# Substitutions at an Antibody–Nucleotidyltransferase Interface

The target is a nucleotidyltransferase domain-containing protein from the Bacteroidota/Chlorobiota group.

Target sequence: MVKRHNRAILIAKKYIDHLRKNNIKVEKAYLYGSYANGRAHKDSDIDIVVVSSEFKGSRYDESVRLAKLRRPINLHISPLAYNPKDFTKQNLIPYEAMTNGIRIA

Starting antibody, heavy and light variable domains, each numbered sequentially from its first residue: VH: QVQLQQSGPDVVRPGVSVKISCKGSGYDFTLYKMHWVKQSHAKSLEWIGVIEPFDDETKYNQKFKGKAAITVDKSSSTAYLELARLTSEDSAIYYCASQYGGIPMAYWGQGTSVTVSS VL: DIVLTQSPATLSVTPGDSVSLSCRASQTVNKYLHWYQQKSHESPRLLIKYASTLLSGIPSRFSGSGSGTDFTLSINSVETEDFGMYFCQQNYNFPLTFGAGTKLELK

Every structure and every binding outcome described here is computed by a model; none has been measured in a laboratory.

## 1. Light Y32→F

The first mutant carries one substitution, Y32→F in the first CDR loop of the light chain. It falls far behind the starting design in the prediction, so the starting design remains the incumbent. In that design, light Y32 makes only slight contact with target E96. The mutant gives no reliable pose, so its new contacts can't be read. Phenylalanine keeps the aromatic ring and removes only the hydroxyl, which suggests that this polar group matters beside an acidic residue, although the slight starting contact does not explain so large a loss.

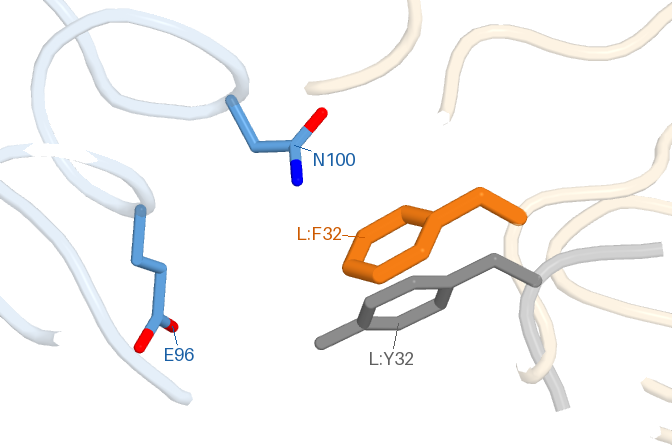
Light Y32→F, with target residues E96 and N100; the old side chain is gray, the new one orange and the target blue. Throughout, dashed lines are the polar contacts of just the one model drawn; a bond that most other predictions lack is treated as absent in the text.

## 2. Heavy I103→F with light V29→I

This mutant pairs I103→F in the third heavy CDR loop with V29→I in the first light CDR loop. Together they are expected to reduce affinity, and the incumbent stays. Heavy I103 lightly touches target A36 and N37, while light V29 has no lasting contact with the target. Both substitutions add bulk, which may be hard to accommodate, but without a dependable pose the contacts do not explain the loss or assign it to either change.

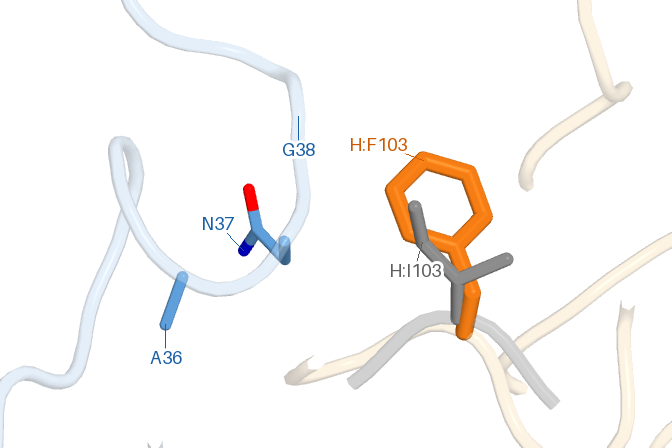
Heavy I103→F, near target residues A36, N37 and G38.

## 3. Heavy Q99→R with light N93→D

Here Q99→R in the third heavy CDR loop is combined with N93→D in the third light CDR loop. The pair is predicted to be severely damaging and is not carried forward. In the incumbent, the side chain of heavy Q99 hydrogen-bonds to the backbone of target T99, and light N93 lightly touches target Y95. One substitution adds a positive charge and the other a negative charge. The model offers no trustworthy placement for either, so the cause, and the share each change has in it, stays open.

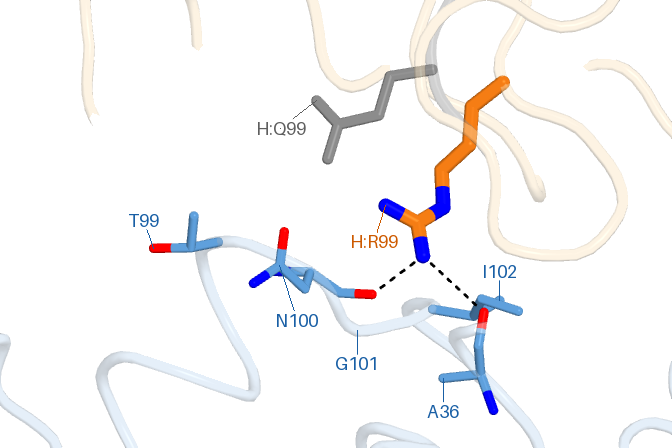
Heavy Q99→R, with target residues A36, T99, N100, G101 and I102.

## 4. Light T53→E

The single substitution is T53→E in the second light CDR loop. It is predicted to be tolerated, with binding about level with the incumbent, which is kept. Threonine only grazes target R39; glutamate packs against that arginine and forms a salt bridge with it. Heavy Y100 also gains packing on target H5. Opposite charges suit each other here, yet the prediction does not improve. Perhaps the new attraction is offset by the cost of removing water from two charged groups.

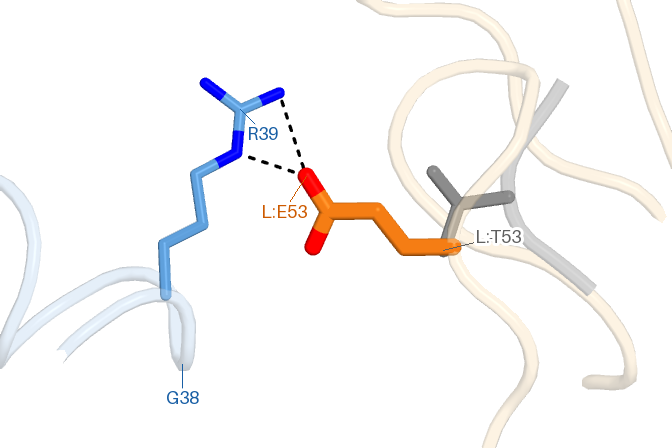
Light T53→E, with target residues G38 and R39.

## 5. Heavy K33→Y with heavy P53→I

Two heavy-chain substitutions come together: K33→Y in the first CDR loop and P53→I in the second. The modelled interface deteriorates badly, leaving the incumbent in place. The side chain of K33 hydrogen-bonds to the backbone of target M98, T99 and G101, whereas P53 has no steady target contact. Tyrosine lacks lysine's positive charge and long, flexible chain, so losing those bonds is a plausible reason. Still, the mutant has no dependable pose, and P53→I was not tested separately.

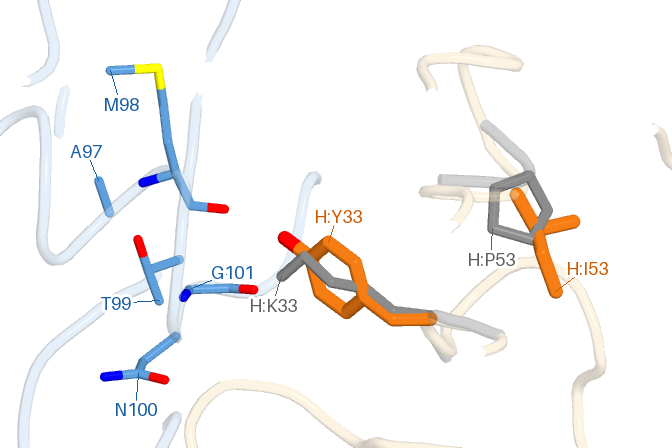
Heavy K33→Y and P53→I, laid onto the earlier design's pose, with target residues A97, M98, T99, N100 and G101.

## 6. Heavy G101→Q with light L96→F

This mutant joins G101→Q in the third heavy CDR loop to L96→F in the third light CDR loop. It comes out ahead in the prediction and becomes the incumbent. Heavy G101 has only light contacts, with target A36 and residues 99 to 102; glutamine instead packs against target V2 and H5. Light L96 has no steady contact, while phenylalanine packs on target T99. The hydrogen bond from heavy K33 to the backbone of T99 disappears. Larger side chains probably cover more of the target, but the gain belongs to the pair.

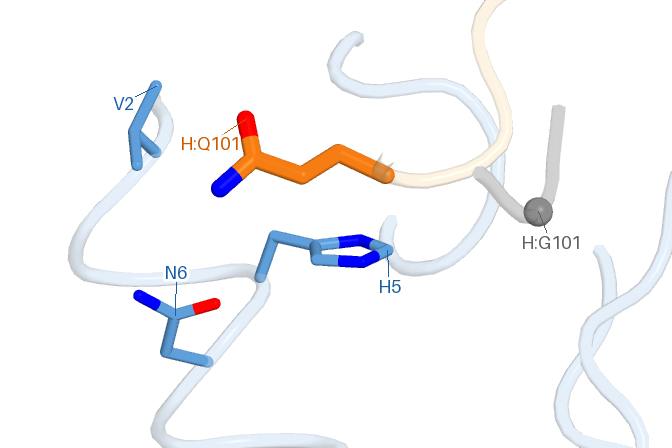
Heavy G101→Q, with the old binder laid onto the new pose and target residues V2, H5 and N6.

## 7. Light N91→S with light Y92→L

Neighbouring positions in the third light CDR loop change together: N91→S and Y92→L. The result is a predicted gain, and this mutant is the new incumbent. Light N91 already hydrogen-bonds to target N100; serine keeps a hydrogen bond and adds one from its own backbone. Light Y92 gives up its backbone hydrogen bond to target Y95, leaving leucine with only faint contact with Y95 and T99. Light N93 now packs on Y95, but light F96 loses its packing on T99. With contacts both won and lost, it remains unclear why the pair improves.

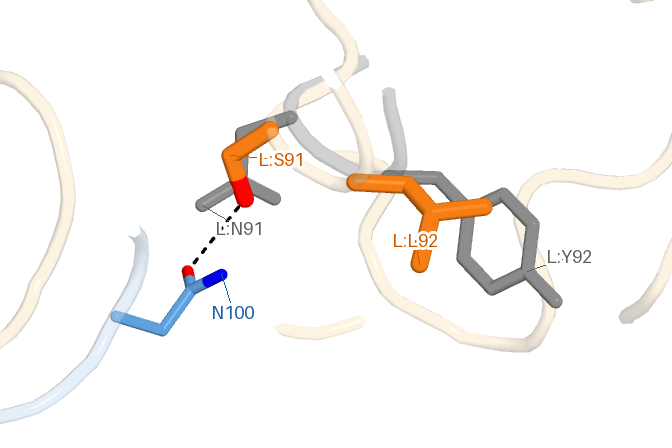
Light N91→S and Y92→L, with target residue N100.

## 8. Heavy Q99→R with light F94→Y

Q99→R returns in the heavy chain, this time beside F94→Y in the third light CDR loop. The combination is predicted to be advantageous and is carried forward. The side chain of heavy Q99 reaches the backbone of target T99; arginine's hydrogen-bonds to the backbone of A36, N100 and G101, and it also packs on I102. Light Y94 keeps the contacts of F94: a backbone hydrogen bond to target Y95 and packing on T99.

There are costs too. Heavy L31 no longer packs on target I9, heavy K33 loses its bond to the backbone of G101, and light S91 loses one of its two bonds to N100. Arginine's length and capacity for several hydrogen bonds may outweigh these, though F94→Y could contribute. Q99→R sat in a failing pair in trial 3, so its effect may depend on its partner or on the changed background.

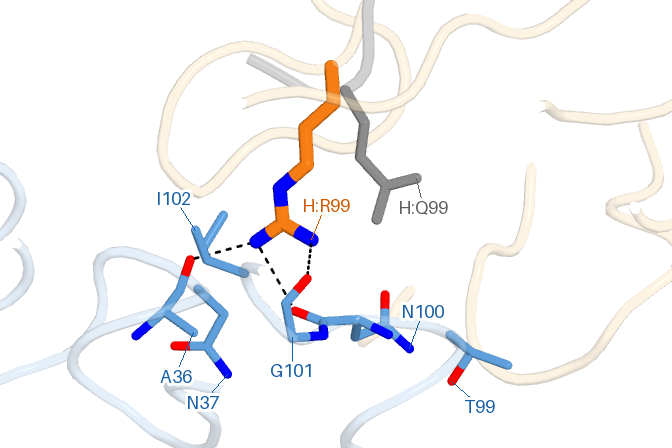
Heavy Q99→R, with target residues A36, N37, T99, N100, G101 and I102.

## 9. Heavy L31→V with heavy R99→K

Both substitutions are conservative and lie in the heavy chain: L31→V in the first CDR loop and R99→K in the third. The mutant is expected to bind less well, and the incumbent holds. Before the change, L31 packs on target I102, and R99 bonds to the backbone of A36, N100 and G101 while packing on I102. Afterwards the antibody adopts a different pose, with V31 against target K68 and R70 and K99 bonding to D45 and S78. Valine is smaller than leucine, and lysine offers fewer hydrogen bonds than arginine, so the original site may be held less firmly. The two effects cannot be separated.

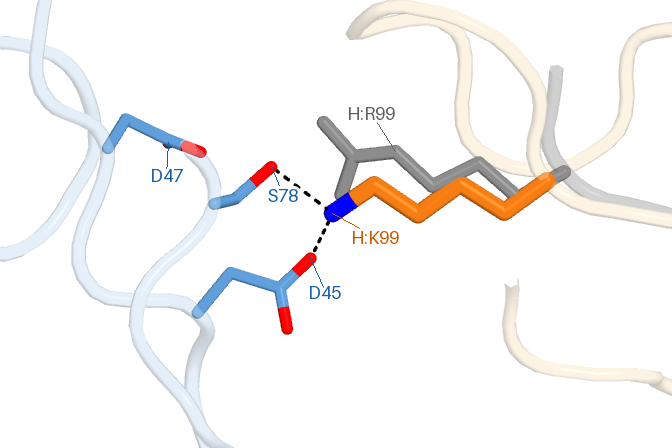
Heavy R99→K, with the old binder laid onto the new pose and target residues D45, D47 and S78.

## 10. Heavy Y32→Q

One residue changes, Y32→Q in the first heavy CDR loop. A large predicted loss follows, and the incumbent is unchanged. Heavy Y32 hydrogen-bonds to target H5 and packs on I102. Glutamine is polar but has no aromatic ring, so it probably cannot replace the packing on isoleucine. No reliable pose emerges to show what it does instead.

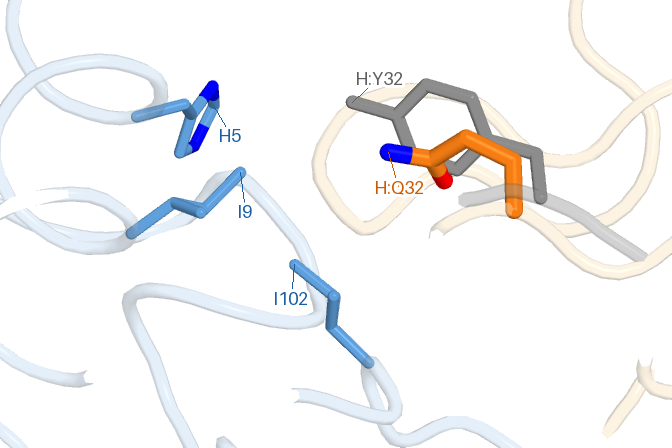
Heavy Y32→Q, with target residues H5, I9 and I102.

## 11. Heavy Y32→R with heavy D55→S

Y32→R in the first heavy CDR loop is paired with D55→S in the second. This mutant lands far behind the incumbent, which is retained. Y32 has the contacts with target H5 and I102 just described, and D55 forms a salt bridge with target R103. Arginine removes the aromatic ring, and serine removes the negative charge that faces R103. Either could hurt, but the pair cannot say which does, and its pose is unreliable.

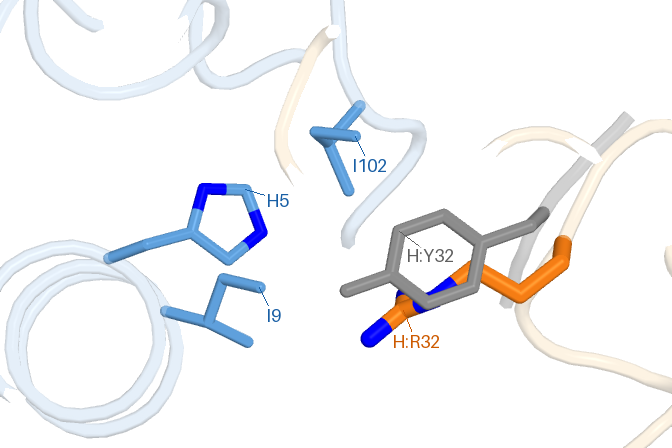
Heavy Y32→R, laid onto the earlier design's pose, with target residues H5, I9 and I102.

## 12. Heavy Y32→F with light N93→E

Y32→F in the heavy chain is joined by N93→E in the third light CDR loop. Together they are predicted to be strongly damaging, so neither is kept. Phenylalanine preserves the ring at position 32 but cannot make the tyrosine hydroxyl's hydrogen bond to target H5. Light N93 packs on target Y95, where glutamate would add a negative charge. Both losses are plausible causes, and the model gives no firm pose to decide between them.

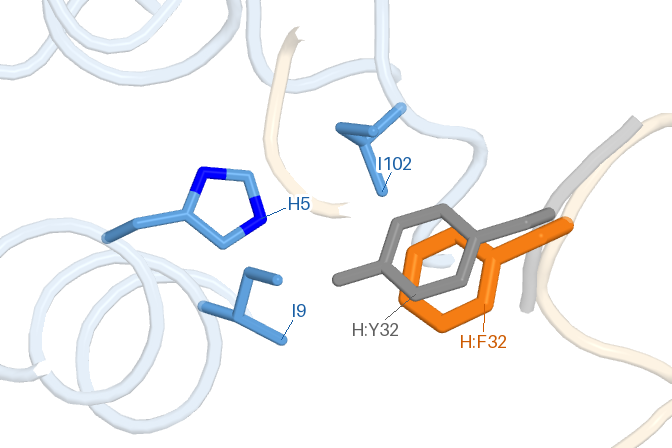
Heavy Y32→F, laid onto the earlier design's pose, with target residues H5, I9 and I102.

## 13. Light Y32→D

The light chain's Y32 changes alone, to aspartate. The modelled interface deteriorates sharply, and the incumbent remains. In this incumbent, light Y32 hydrogen-bonds to target E96 and packs on N100. Aspartate loses the aromatic surface and brings a negative charge towards the negative E96, a likely source of repulsion.

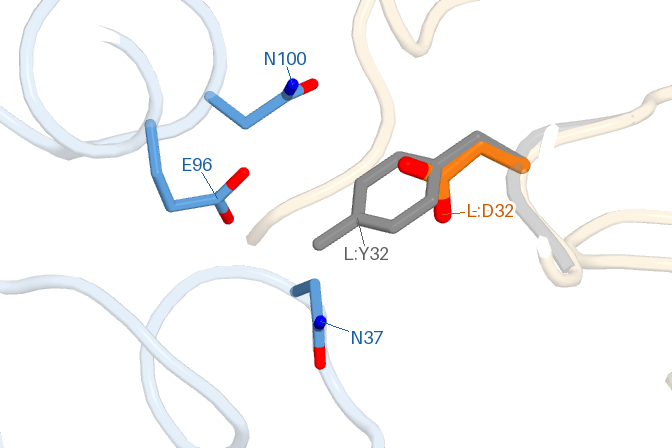
Light Y32→D, laid onto the earlier design's pose, with target residues N37, E96 and N100.

## 14. Light Y32→I with light Y50→R

Y32→I in the first light CDR loop is combined with Y50→R in the second. Affinity is expected to drop heavily, and the incumbent stays. Isoleucine cannot hydrogen-bond to target E96 through its side chain. Light Y50 packs on target N37 and R39, and arginine there would set two positive charges near each other. The mutant has no dependable pose, and the contributions remain tangled.

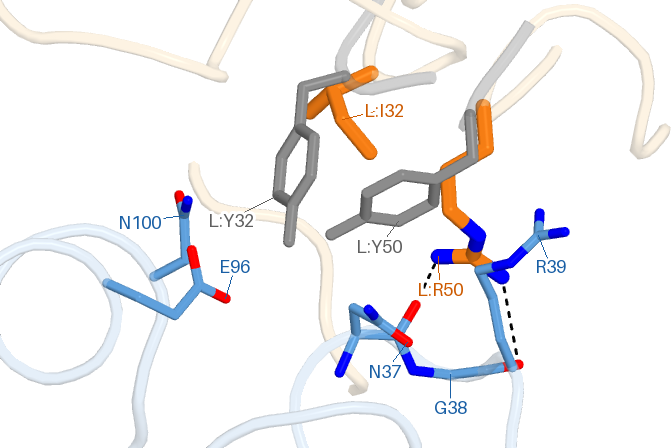
Light Y32→I and Y50→R, with target residues N37, G38, R39, E96 and N100.

## 15. Light N93→I

A lone substitution, N93→I, alters the third light CDR loop. It brings a predicted gain and becomes the incumbent. Asparagine and isoleucine both pack on target Y95, so the listed contact does not change. Its character does: a greasy side chain probably suits the tyrosine ring better than a polar one.

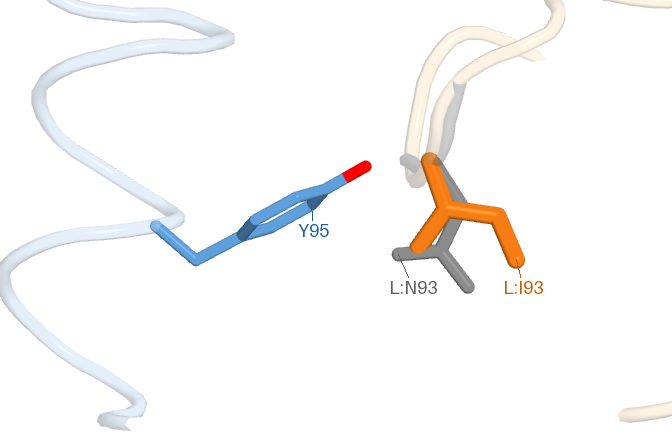
Light N93→I, with target residue Y95.

## 16. Heavy L31→N

L31→N in the first heavy CDR loop is the only change. It is predicted to be highly damaging, and the incumbent is kept. Leucine packs on target I9 and I102; asparagine gives up both and hydrogen-bonds to K13. Heavy R99 also loses its packing on I102. A polar side chain is probably a poor match for two isoleucines, and the new bond does not make up for them in the prediction.

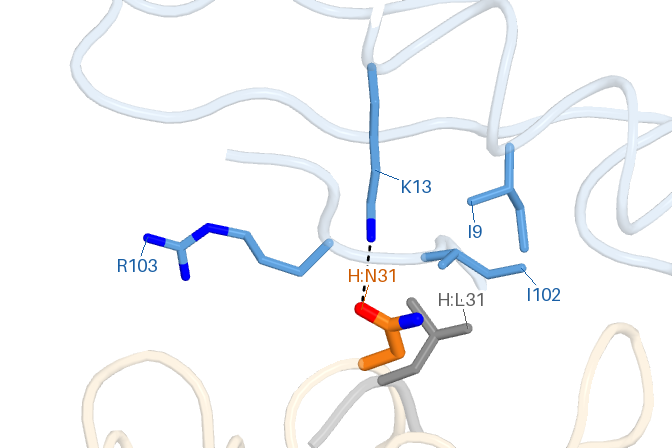
Heavy L31→N, with target residues I9, K13, I102 and R103.

## The final design

The best design overall is the mutant from trial 15. It carries heavy Q99→R and G101→Q, with light N91→S, Y92→L, N93→I, F94→Y and L96→F, and is predicted to bind far better than the starting antibody.

Final antibody, heavy and light variable domains: VH: QVQLQQSGPDVVRPGVSVKISCKGSGYDFTLYKMHWVKQSHAKSLEWIGVIEPFDDETKYNQKFKGKAAITVDKSSSTAYLELARLTSEDSAIYYCASRYQGIPMAYWGQGTSVTVSS VL: DIVLTQSPATLSVTPGDSVSLSCRASQTVNKYLHWYQQKSHESPRLLIKYASTLLSGIPSRFSGSGSGTDFTLSINSVETEDFGMYFCQQSLIYPFTFGAGTKLELK

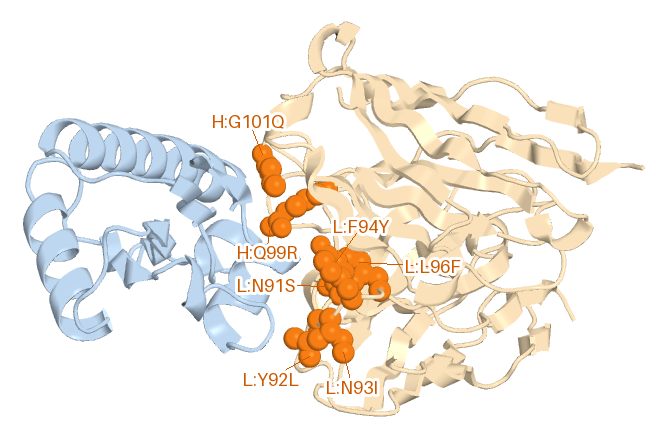
The whole final complex, with the target pale blue, the binder pale orange and the side chains that differ from the start as orange spheres.

## What this target wants from a binder

The predictions favor a greasy side chain at heavy 31, against target I9 and I102: asparagine alone is costly, while valine was tried only alongside another change. They favor tyrosine at heavy 32, beside H5 and I102. Glutamine alone fails there, and arginine and phenylalanine fail in pairs.

Light Y32 is the clearest polar aromatic requirement, since phenylalanine and aspartate each fail alone near E96. At light 93, isoleucine against Y95 is favored over asparagine; acidic residues appear only in losing pairs, so caution there is reasonable but unproven.

Other lessons are less certain. Arginine at heavy 99 can bond to several backbone positions, but it succeeds in one pair and fails in another. Glutamine at heavy 101 and phenylalanine at light 96 gain together. Heavy K33, heavy D55 and light Y50 look worth keeping for their contacts with the target's backbone, R103 and R39 respectively, though each was changed only in company. Finally, an added salt bridge is no guarantee: light T53→E gains one with R39 without a predicted improvement.